Scientist: This site on pea chloroplast TIC22 mixes hydrophobic side chains with charged ones. How can an antibody cover the greasy parts without leaving charges stranded?

The target is: ATLTPNHVAKSLAGTSVYTVSNSDNEFVLMSDAEGAKSIGLLCFRQEDAEAFLAQVRSRKKEFRGGAKVVPITLDQVYMLKVEGIAFRFLPDPVQIKNALELRAANRGSFDGVPVFQSDLLVVKKKNKRYCPVYFSKEDLEYELSKVSRSSKGVGVSQHIMVGSFEDVLKKMELSEKSSGWEDLVFIPPGKKHSQHMQEVIA

The starting Fv is: VH: EVQLVQSGAEVKKPGESLKISCKGSGYSFTKYWLGWVRQMPGKGLDWIGIIYPGDSDTTYSPSFQGQVTMSVDKSITTAYLQWNSLKASDTAMYYCARLSEYDFYGMDVWGQGTLVTVSS VL: DIQMTQSPSSLSASVGDRVTITCRASQGIRSWLAWYQQKPEKAPKSLIYYAYSLQSGVPSRFSGSGSGTDFTLTISSLQPEDFATYYCQQYNSYPYTFGQGTKLEIK

A model of the two together, with the target as the first chain:
């Protein structure tokens, strides 16, 4: 059997993104790039959601008094996606730059929301193994420096892999149990993986 | 399919009036702002302004304010750019382009352009 | 008015090259920046919106980065169809303004 929606959602717990709601607490939706469907915009940075709110207010008078930026966690977003709501992410531009730099070394390209991982990092808690996946390259580098200091490690920064959050989610949804994809946990920006694990597992 | 189809090329003399058109299809015409862009021969792109077909709200670039008039006829999903008295310096390619909802995707669909030539 | 300055004004490159074009705003525009491609006698085509997001149907060899005032467009490996003029445009504040363009030519 494939991983359940609740399992995937749990792996995303604790990471907040930001969107714009109207005065009735409904998401402000817009047409996607093709114009085929309505989507909600989800920003990894609050300031990008604030920028979008300004454009919403500028373009529609009915939103000037009641529209606002609201936080929502990725586990809640995932469950809404399962219920049929379409979303588009706006990543942190610092992380886009980090992803492009990692791909530039082999003349590669990048599209999507960056996530970062190292095969040097595996977290064991309560007899379970977890593979931490970061939204911030800087947070991953911090954790790698601790491993290098404690183990006389070889190169810290050269073990960082970049992928697309969208691709990782798709692979998790298609994967069977015991494939290893069930052991992923996503680390929010600004949190250490040990701190995050205590918050979501406890 | 979302399309913007513009009227054909125009050759005019200084002092003449002109109204060029941009017909939208394949989308809700009144839901999206529509912009006009000028490209003088061999030059870059100049933003003229935007109009909201739903209520005809307009915003012009200061350099075009009073020089042209934007309007719409939403019953035929058509926008217009109009001059009362053309000048030789109005010779240019004129594009219409749709702004996406809340401008998020920028000018995501462009018309093919209308060449306006003003010479005596 | 927010002035947009592109660099370089033109460049020559070969198929397979990595190309970077820069765009600088005279004041902060957050990430409200788009990139357009224009081939001779054709309408501009949208490539990138919101500084770094790829427009639908645009090949992934195109990428954008930056926020605030400094922005880049990168083509990771040039193809023959990429020789064109590229424009940046801010859409943070009225009037919306374009960069002067960067002409990319085959070497």
């Amino acid at each position: 059997a494939t991983l359940t929606p609740n399992h995937v959602a749990k792996s995303l717990a604790g990471t907040s993104v930001y969107t714009v709601s109207n005065s009735d607490n409904e998401f402000v939706l817009m047409s996607d790039a093709e114009g085929a469907k309505s989507i909600g915009l989800l920003c990894f940075r609050q300031e990008d959601a604030e920028a979008f709110l300004a454009q919403v207010r500028s373009r529609k008078k009915e939103f000037r008094g009641g529209a606002k930026v609201v936080p929502i966690t990725l586990d809640q977003v995932y469950m809404l996606k399962v219920e049929g709501i379409a979303f588009r992410f706006l990543p942190d531009p610092v992380q886009i730059k980090n992803a492009l730099e990692l791909r530039a070394a082999n003349r590669g390209s990048f599209d999507g929301v960056p996530v970062f991982q190292s095969d040097l990092l595996v977290v064991k808690k309560k007899n379970k193994r977890y593979c931490p996946v970061y939204f911030s390259k800087e947070d991953l580098e911090y954790e790698l420096s601790k491993v290098s200091r404690s183990s006389k490690g070889v190169g810290v920064s050269q073990h960082i892999m970049v992928g697309s959050f969208e691709d990782v989610l798709k692979k998790m949804e298609l994967s069977e149990k015991s494939s290893g994809w069930e052991d992923l946990v996503f680390i929010p920006p600004g949190k250490k993986h040990s701190q995050h694990m205590q918050e979501v597992i406890a | 399919e979302v399309q913007l189809v513009q009227s054909g090329a125009e050759v005019k003399k200084p002092g003449e009036s002109l109204k060029i058109s941009c017909k939208g299809s394949g989308y809700s015409f009144t839901k999206y702002w529509l912009g006009w862009v000028r490209q003088m021969p061999g030059k870059g792109l100049d933003w003229i302004g935007i109009i909201y077909p739903g209520d005809s709200d307009t915003t012009y670039s200061p350099s075009f304010q009073g020089q042209v008039t934007m309007s719409v006829d939403k019953s035929i999903t058509t926008a217009y750019l109009q001059w009362n008295s053309l000048k030789a310096s109005d010779t240019a390619m004129y594009y219409c382009a749709r702004l996406s909802e809340y401008d998020f995707y920028g000018m995501d669909v462009w018309g093919q352009g209308t060449l306006v030539t003003v010479s005596s | 008015d927010i002035q947009m300055t592109q660099s370089p004004s033109s460049l020559s490159a070969s198929v397979g090259d990595r190309v970077t074009i820069t765009c600088r705003a005279s004041q902060g525009i957050r990430s409200w920046l788009a990139w357009y491609q224009q081939k001779p006698e054709k309408a501009p085509k949208s490539l990138i919106y919101y500084a770094y997001s790829l427009q639908s149907g645009v090949p992934s060899r195109f990428s954008g980065s930056g926020s605030g005032t400094d922005f880049t467009l990168t083509i990771s490996s040039l193809q023959p169809e990429d020789f064109a003029t590229y424009y940046c445009q801010q859409y943070n504040s009225y009037p919306y303004t374009f960069g002067q363009g960067t002409k990319l030519e085959i070497k």

Colleague: Every structure and binding effect here is a computational judgment, not a measurement. Numbering is sequential along each chain. Binder residues carry VH or VL, and all others are the target's.

Scientist: Take VH D to E at position 103 and VL R to G at position 30. The aspartate packs and salt-bridges with R59; the arginine touches A51. Does this variant match, exceed or fall short of the starting binding?

Colleague: It slightly exceeds it in the prediction and becomes the template for further changes. The glutamate keeps only the salt bridge, and the glycine has no steady contact. The contacts don't explain the gain.

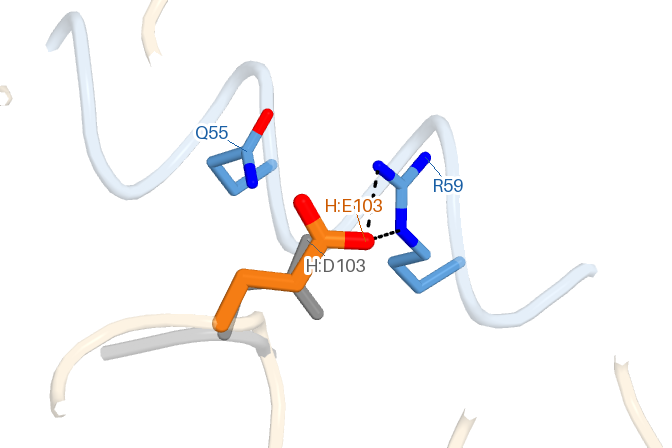
VH D to E at position 103, with the old side chain gray, the new one orange, and target Q55 and R59 blue. Throughout, dashed lines are the polar contacts of just the one model drawn; the text counts only contacts that most of the models share.

Scientist: Next, VH E to D at position 103, R59's partner, and VH Y to W at position 105, which lies against M30, D32 and A33. Is binding tightened or loosened?

Colleague: Seemingly neither, as modelled, so the template stays. Tryptophan covers the same residues and aspartate regains packing on R59. The larger ring appears to add little.

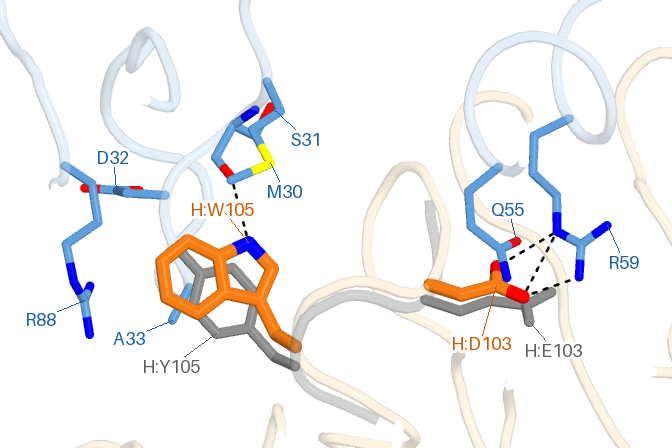
VH Y to W at position 105 and E to D at position 103, with target M30, D32, A33 and R59.

Scientist: VL Y50 hydrogen-bonds to D48 and rests against D48 and L90. True or false: Y to K at position 50 leaves binding about equal?

Colleague: False; predicted binding is far worse, and the template stays. No reliable pose emerges. Lysine could in principle pair with D48, but probably cannot replace the ring's packing.

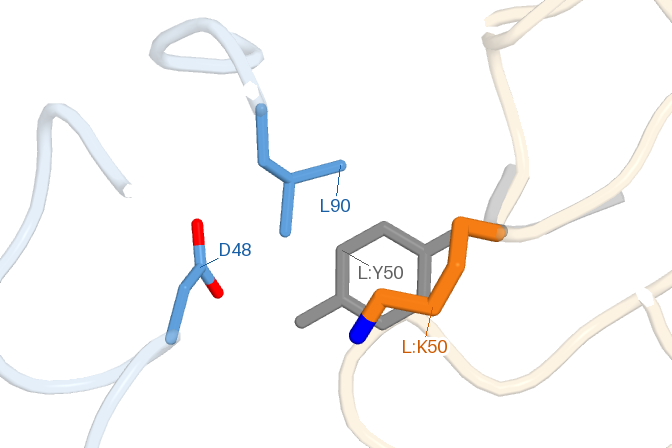
VL Y to K at position 50, with target D48 and L90.

Scientist: Would you keep VH Y to W at position 52 together with VH E to D at position 103? The tyrosine has no steady contact; the glutamate pairs with R59.

Colleague: Keep it as the template; predicted binding improves. The tryptophan makes no steady contact either, while aspartate adds packing on R59. Elsewhere, VH D55 pairs with K61, and the VL framework gains hydrogen bonds to A105 and S109. Better overall seating may explain it, but neither change earns sole credit.

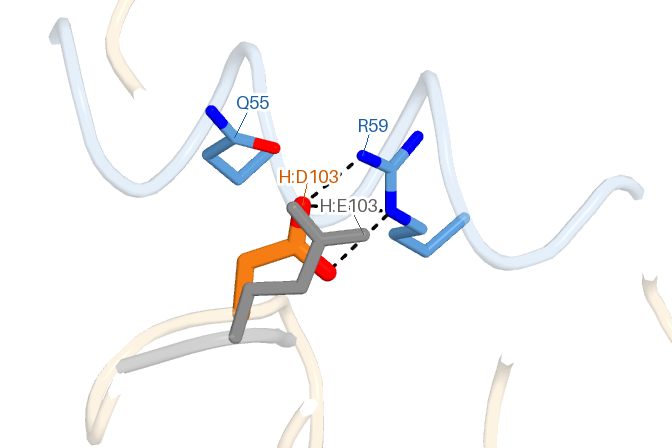
VH E to D at position 103, with target Q55 and R59.

Scientist: Now VH Y to M at position 105, with VL Y to R at position 52 and N to T at position 92. VH Y105 covers M30, D32 and A33 and bonds to that loop's backbone. VL Y52 bonds to P91's backbone and covers P91, P93 and I96. VL N92 grazes Q55. How does binding compare?

Colleague: It is predicted to fall far short, so the template stays. Methionine leaves the loop for R88, and threonine grazes R59. Arginine keeps the backbone bond and pairs with D48, but sits near positive R45 and loses packing on P91 and I96. Losing the two rings is the likely cost.

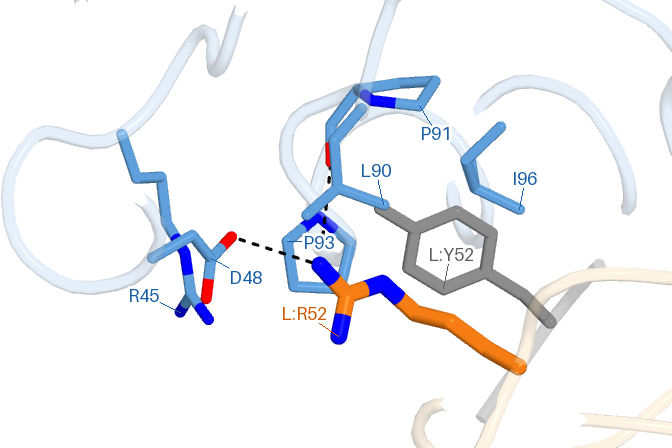
VL Y to R at position 52, with target R45, D48, P91, P93 and I96.

Scientist: Consider VH W to Y at position 52 and Y to F at position 102, plus VL Y to W at position 94. VH W52 has no steady partner, VH Y102 nestles among V28, M30, F52, V56, R59 and K60, and VL Y94 bonds and packs with R59. Tighter or looser?

Colleague: Slightly tighter, by the look of the prediction, and this becomes the template. Phenylalanine trades R59 for F63, while the other two make no steady contact. That largely hydrophobic pocket may prefer a ring without a hydroxyl, though the change isn't isolated.

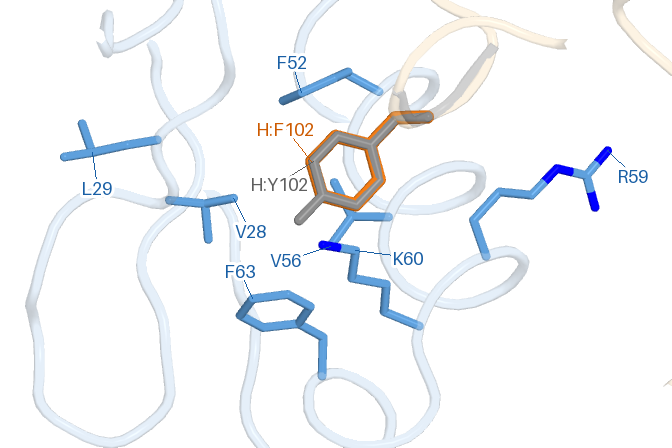
VH Y to F at position 102, with target V28, F52, V56 and F63.

Scientist: Take VH W to Q at position 33 and F to I at position 104, plus VL S to N at position 31. The tryptophan leans on R59, the phenylalanine on M30, L41 and L90, and the serine brushes R45, D48 and P93. About equal binding, true or false?

Colleague: False; computed binding is far worse, so the template stays. The pose shifts, with isoleucine meeting M30, F52 and Q55, while glutamine and asparagine only skim the target. The aromatic rings probably helped seat the binder.

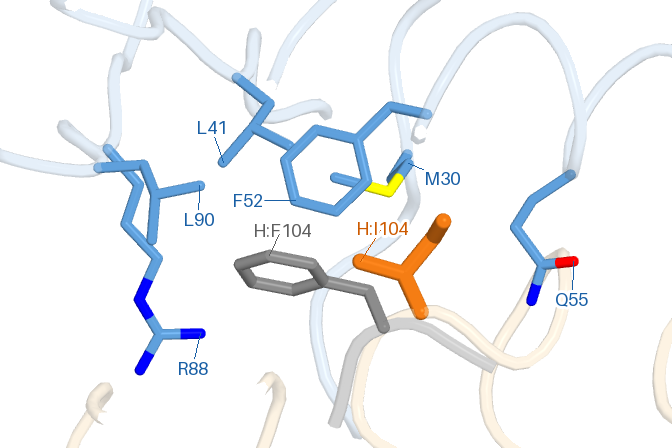
VH F to I at position 104, with target M30, L41, F52, Q55 and L90.

Scientist: What about VH Y to H at position 32 and L to Y at position 99, with VL Y to K at positions 50 and 96? The old residues respectively graze S31, graze R59, contact D48 and L90, and hydrogen-bond to R59. Keep or drop?

Colleague: Drop it; predicted binding suffers badly, with no dependable pose. VL K50 was damaging alone and may be enough to explain this, so the others can't be judged.

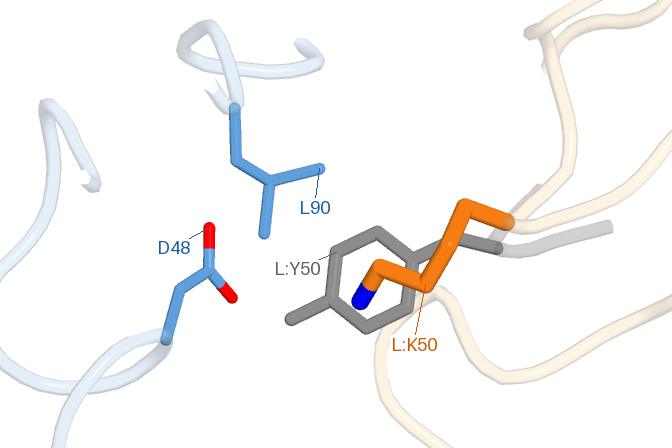
VL Y to K at position 50, with target D48 and L90.

Scientist: Now VH S to D at position 28, K to E at position 31 and D to E at position 57, all at sites lacking steady contact. Add VL S to T at position 31, which brushes R45, D48 and P93. Does this match, exceed or trail the template?

Colleague: It slightly exceeds it in predicted binding and replaces it. VH E31 salt-bridges to K60, VH E57 grazes K61 and R64, and VH D28 stays unengaged. VL T31 packs against P93, though VL Y50 loses D48. Charge matching and threonine's extra methyl may both help.

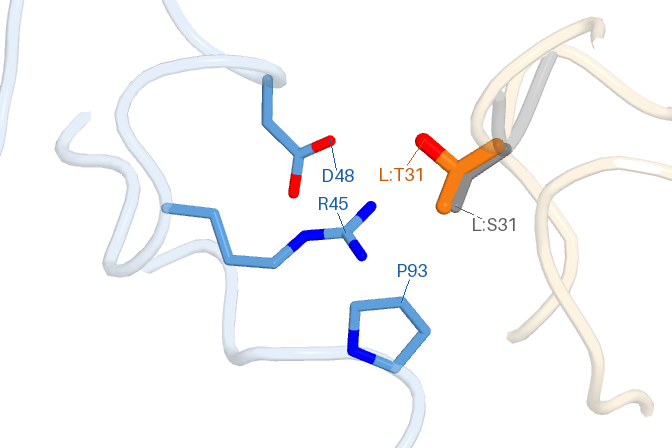
VL S to T at position 31, with target R45, D48 and P93.

Scientist: Try VH D to Y at position 55, with VL Y to M at position 52 and L to S at position 54. The aspartate pairs with K61, the tyrosine holds P91, P93 and I96, and the leucine skims S109. Tightened or loosened?

Colleague: Seemingly neither, as computed; the template stays. VH Y55 packs against K61 and bonds to its backbone, and VL S54 still skims S109. VL M52 loses the P91 hydrogen bond but keeps the packing, suggesting that hydrophobic coverage matters more there.

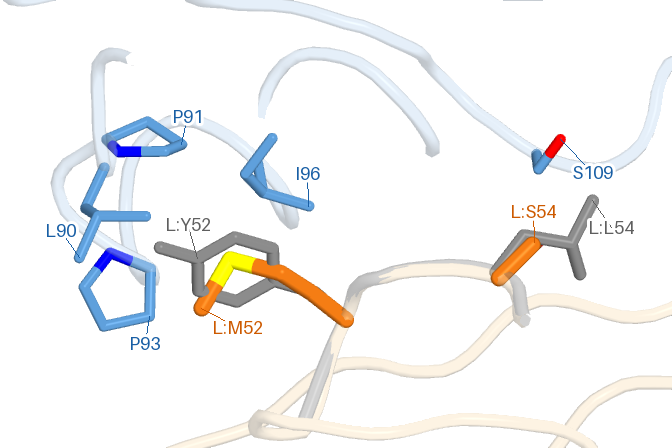
VL Y to M at position 52 and L to S at position 54, with target P91, P93, I96 and S109.

Scientist: VH E31 pairs with K60, and VH Y32 has no steady contact. True or false: E to K at position 31 with Y to H at position 32 binds about equally?

Colleague: True, as predicted, and the template stays. Neither new residue engages steadily, but VH E101 picks up K60, perhaps compensating.

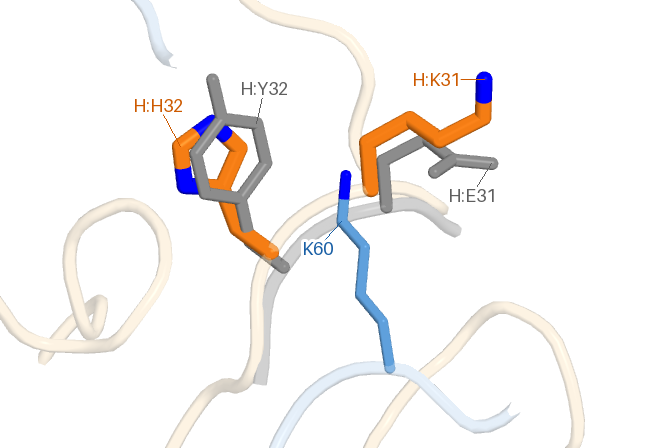
VH E to K at position 31 and Y to H at position 32, with target K60.

Scientist: Again VH E to K at position 31, K60's partner, now with VH Y to D at position 52, which grazes K60, and VH G to S at position 54, which has no steady contact. Keep or drop?

Colleague: Either way; modelled binding hardly shifts, so the template stays. VH K31 bonds to K60 through its own backbone, and the other two stay unengaged. A new bridge from VH E57 to K61 may offset the lost one.

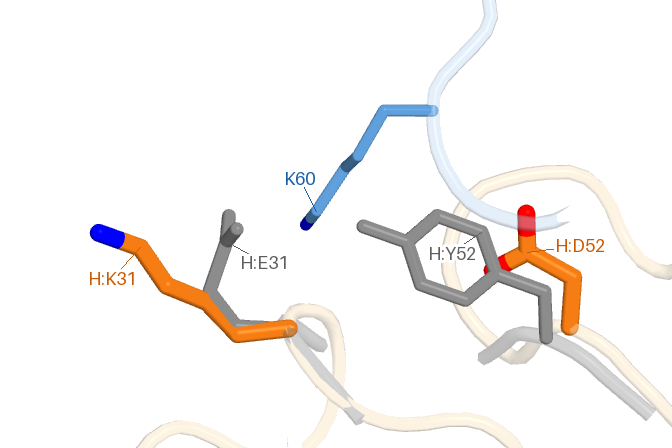
VH E to K at position 31 and Y to D at position 52, with target K60.

Scientist: VL S53 hydrogen-bonds to R88. Does S to Q at position 53 retain, exceed or fall short of the template's binding?

Colleague: It falls slightly short in the prediction, so the template stays. The bond survives, but VL R18 loses its bond to A105 and approaches positive R107. The longer side chain may nudge the framework.

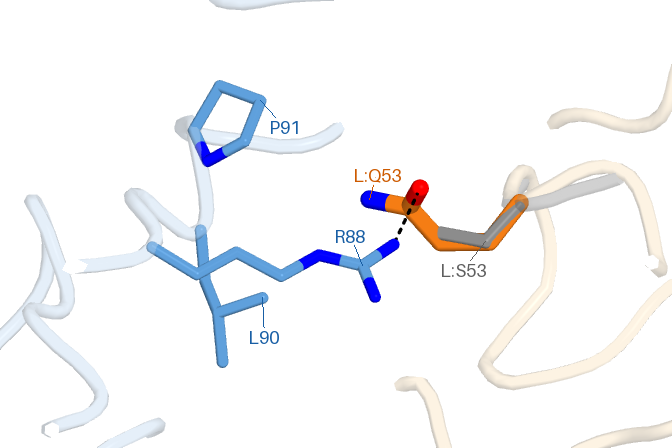
VL S to Q at position 53, with target R88, L90 and P91.

Scientist: Combine VH E to K at position 31 and Y to D at position 52 with VL L to R at position 54. The old residues respectively pair with K60, graze K60 and skim S109. Tighter or looser?

Colleague: Apparently neither, as modelled; the template stays. VH K31 bonds to S31, VH D52 has no steady partner, and VL R54 bonds to S109 and pairs with D111. Losses, including VH F102's contact with F63, may cancel those gains.

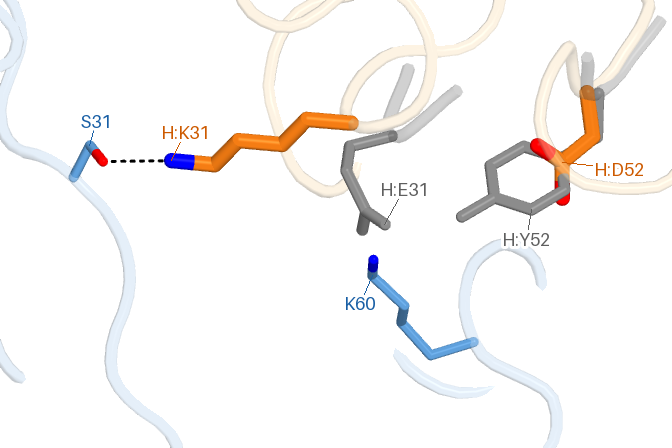
VH E to K at position 31 and Y to D at position 52, with target S31 and K60.

Scientist: Which design is best overall?

Colleague: The current template, predicted to bind far better than the start. It carries VH D28, E31, E57 and F102, and VL G30, T31 and W94.

Its sequence is: VH: EVQLVQSGAEVKKPGESLKISCKGSGYDFTEYWLGWVRQMPGKGLDWIGIIYPGDSETTYSPSFQGQVTMSVDKSITTAYLQWNSLKASDTAMYYCARLSEFDFYGMDVWGQGTLVTVSS VL: DIQMTQSPSSLSASVGDRVTITCRASQGIGTWLAWYQQKPEKAPKSLIYYAYSLQSGVPSRFSGSGSGTDFTLTISSLQPEDFATYYCQQYNSWPYTFGQGTKLEIK

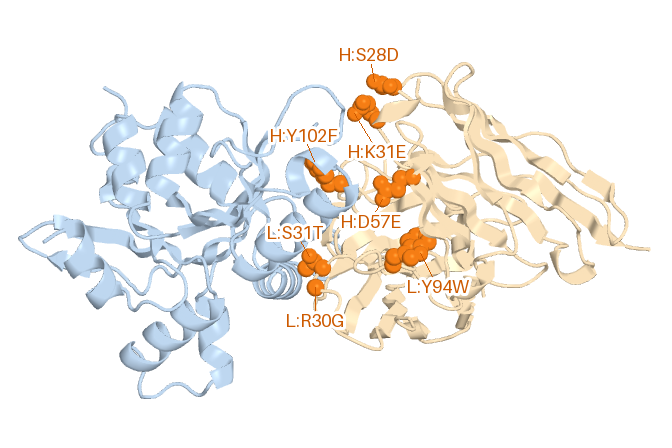
The final complex, with the target pale blue, the binder pale orange, and side chains that differ from the start as orange spheres.

Scientist: So what does this target want?

Colleague: The predictions favor aromatic rings at VH 102 and 104 around M30, at VH 105 along the neighboring loop, at VH 33 against R59, and at VL 50 against L90. They favor tyrosine or methionine at VL 52, a small hydrogen-bonding residue at VL 53, and an acid at VH 103 for R59. Acids near K60 and K61 suit the site but seem individually replaceable. They disfavor lysine at VL 50 and, less certainly because the changes came in groups, arginine at VL 52 or losing the rings at VH 33, 104 and 105.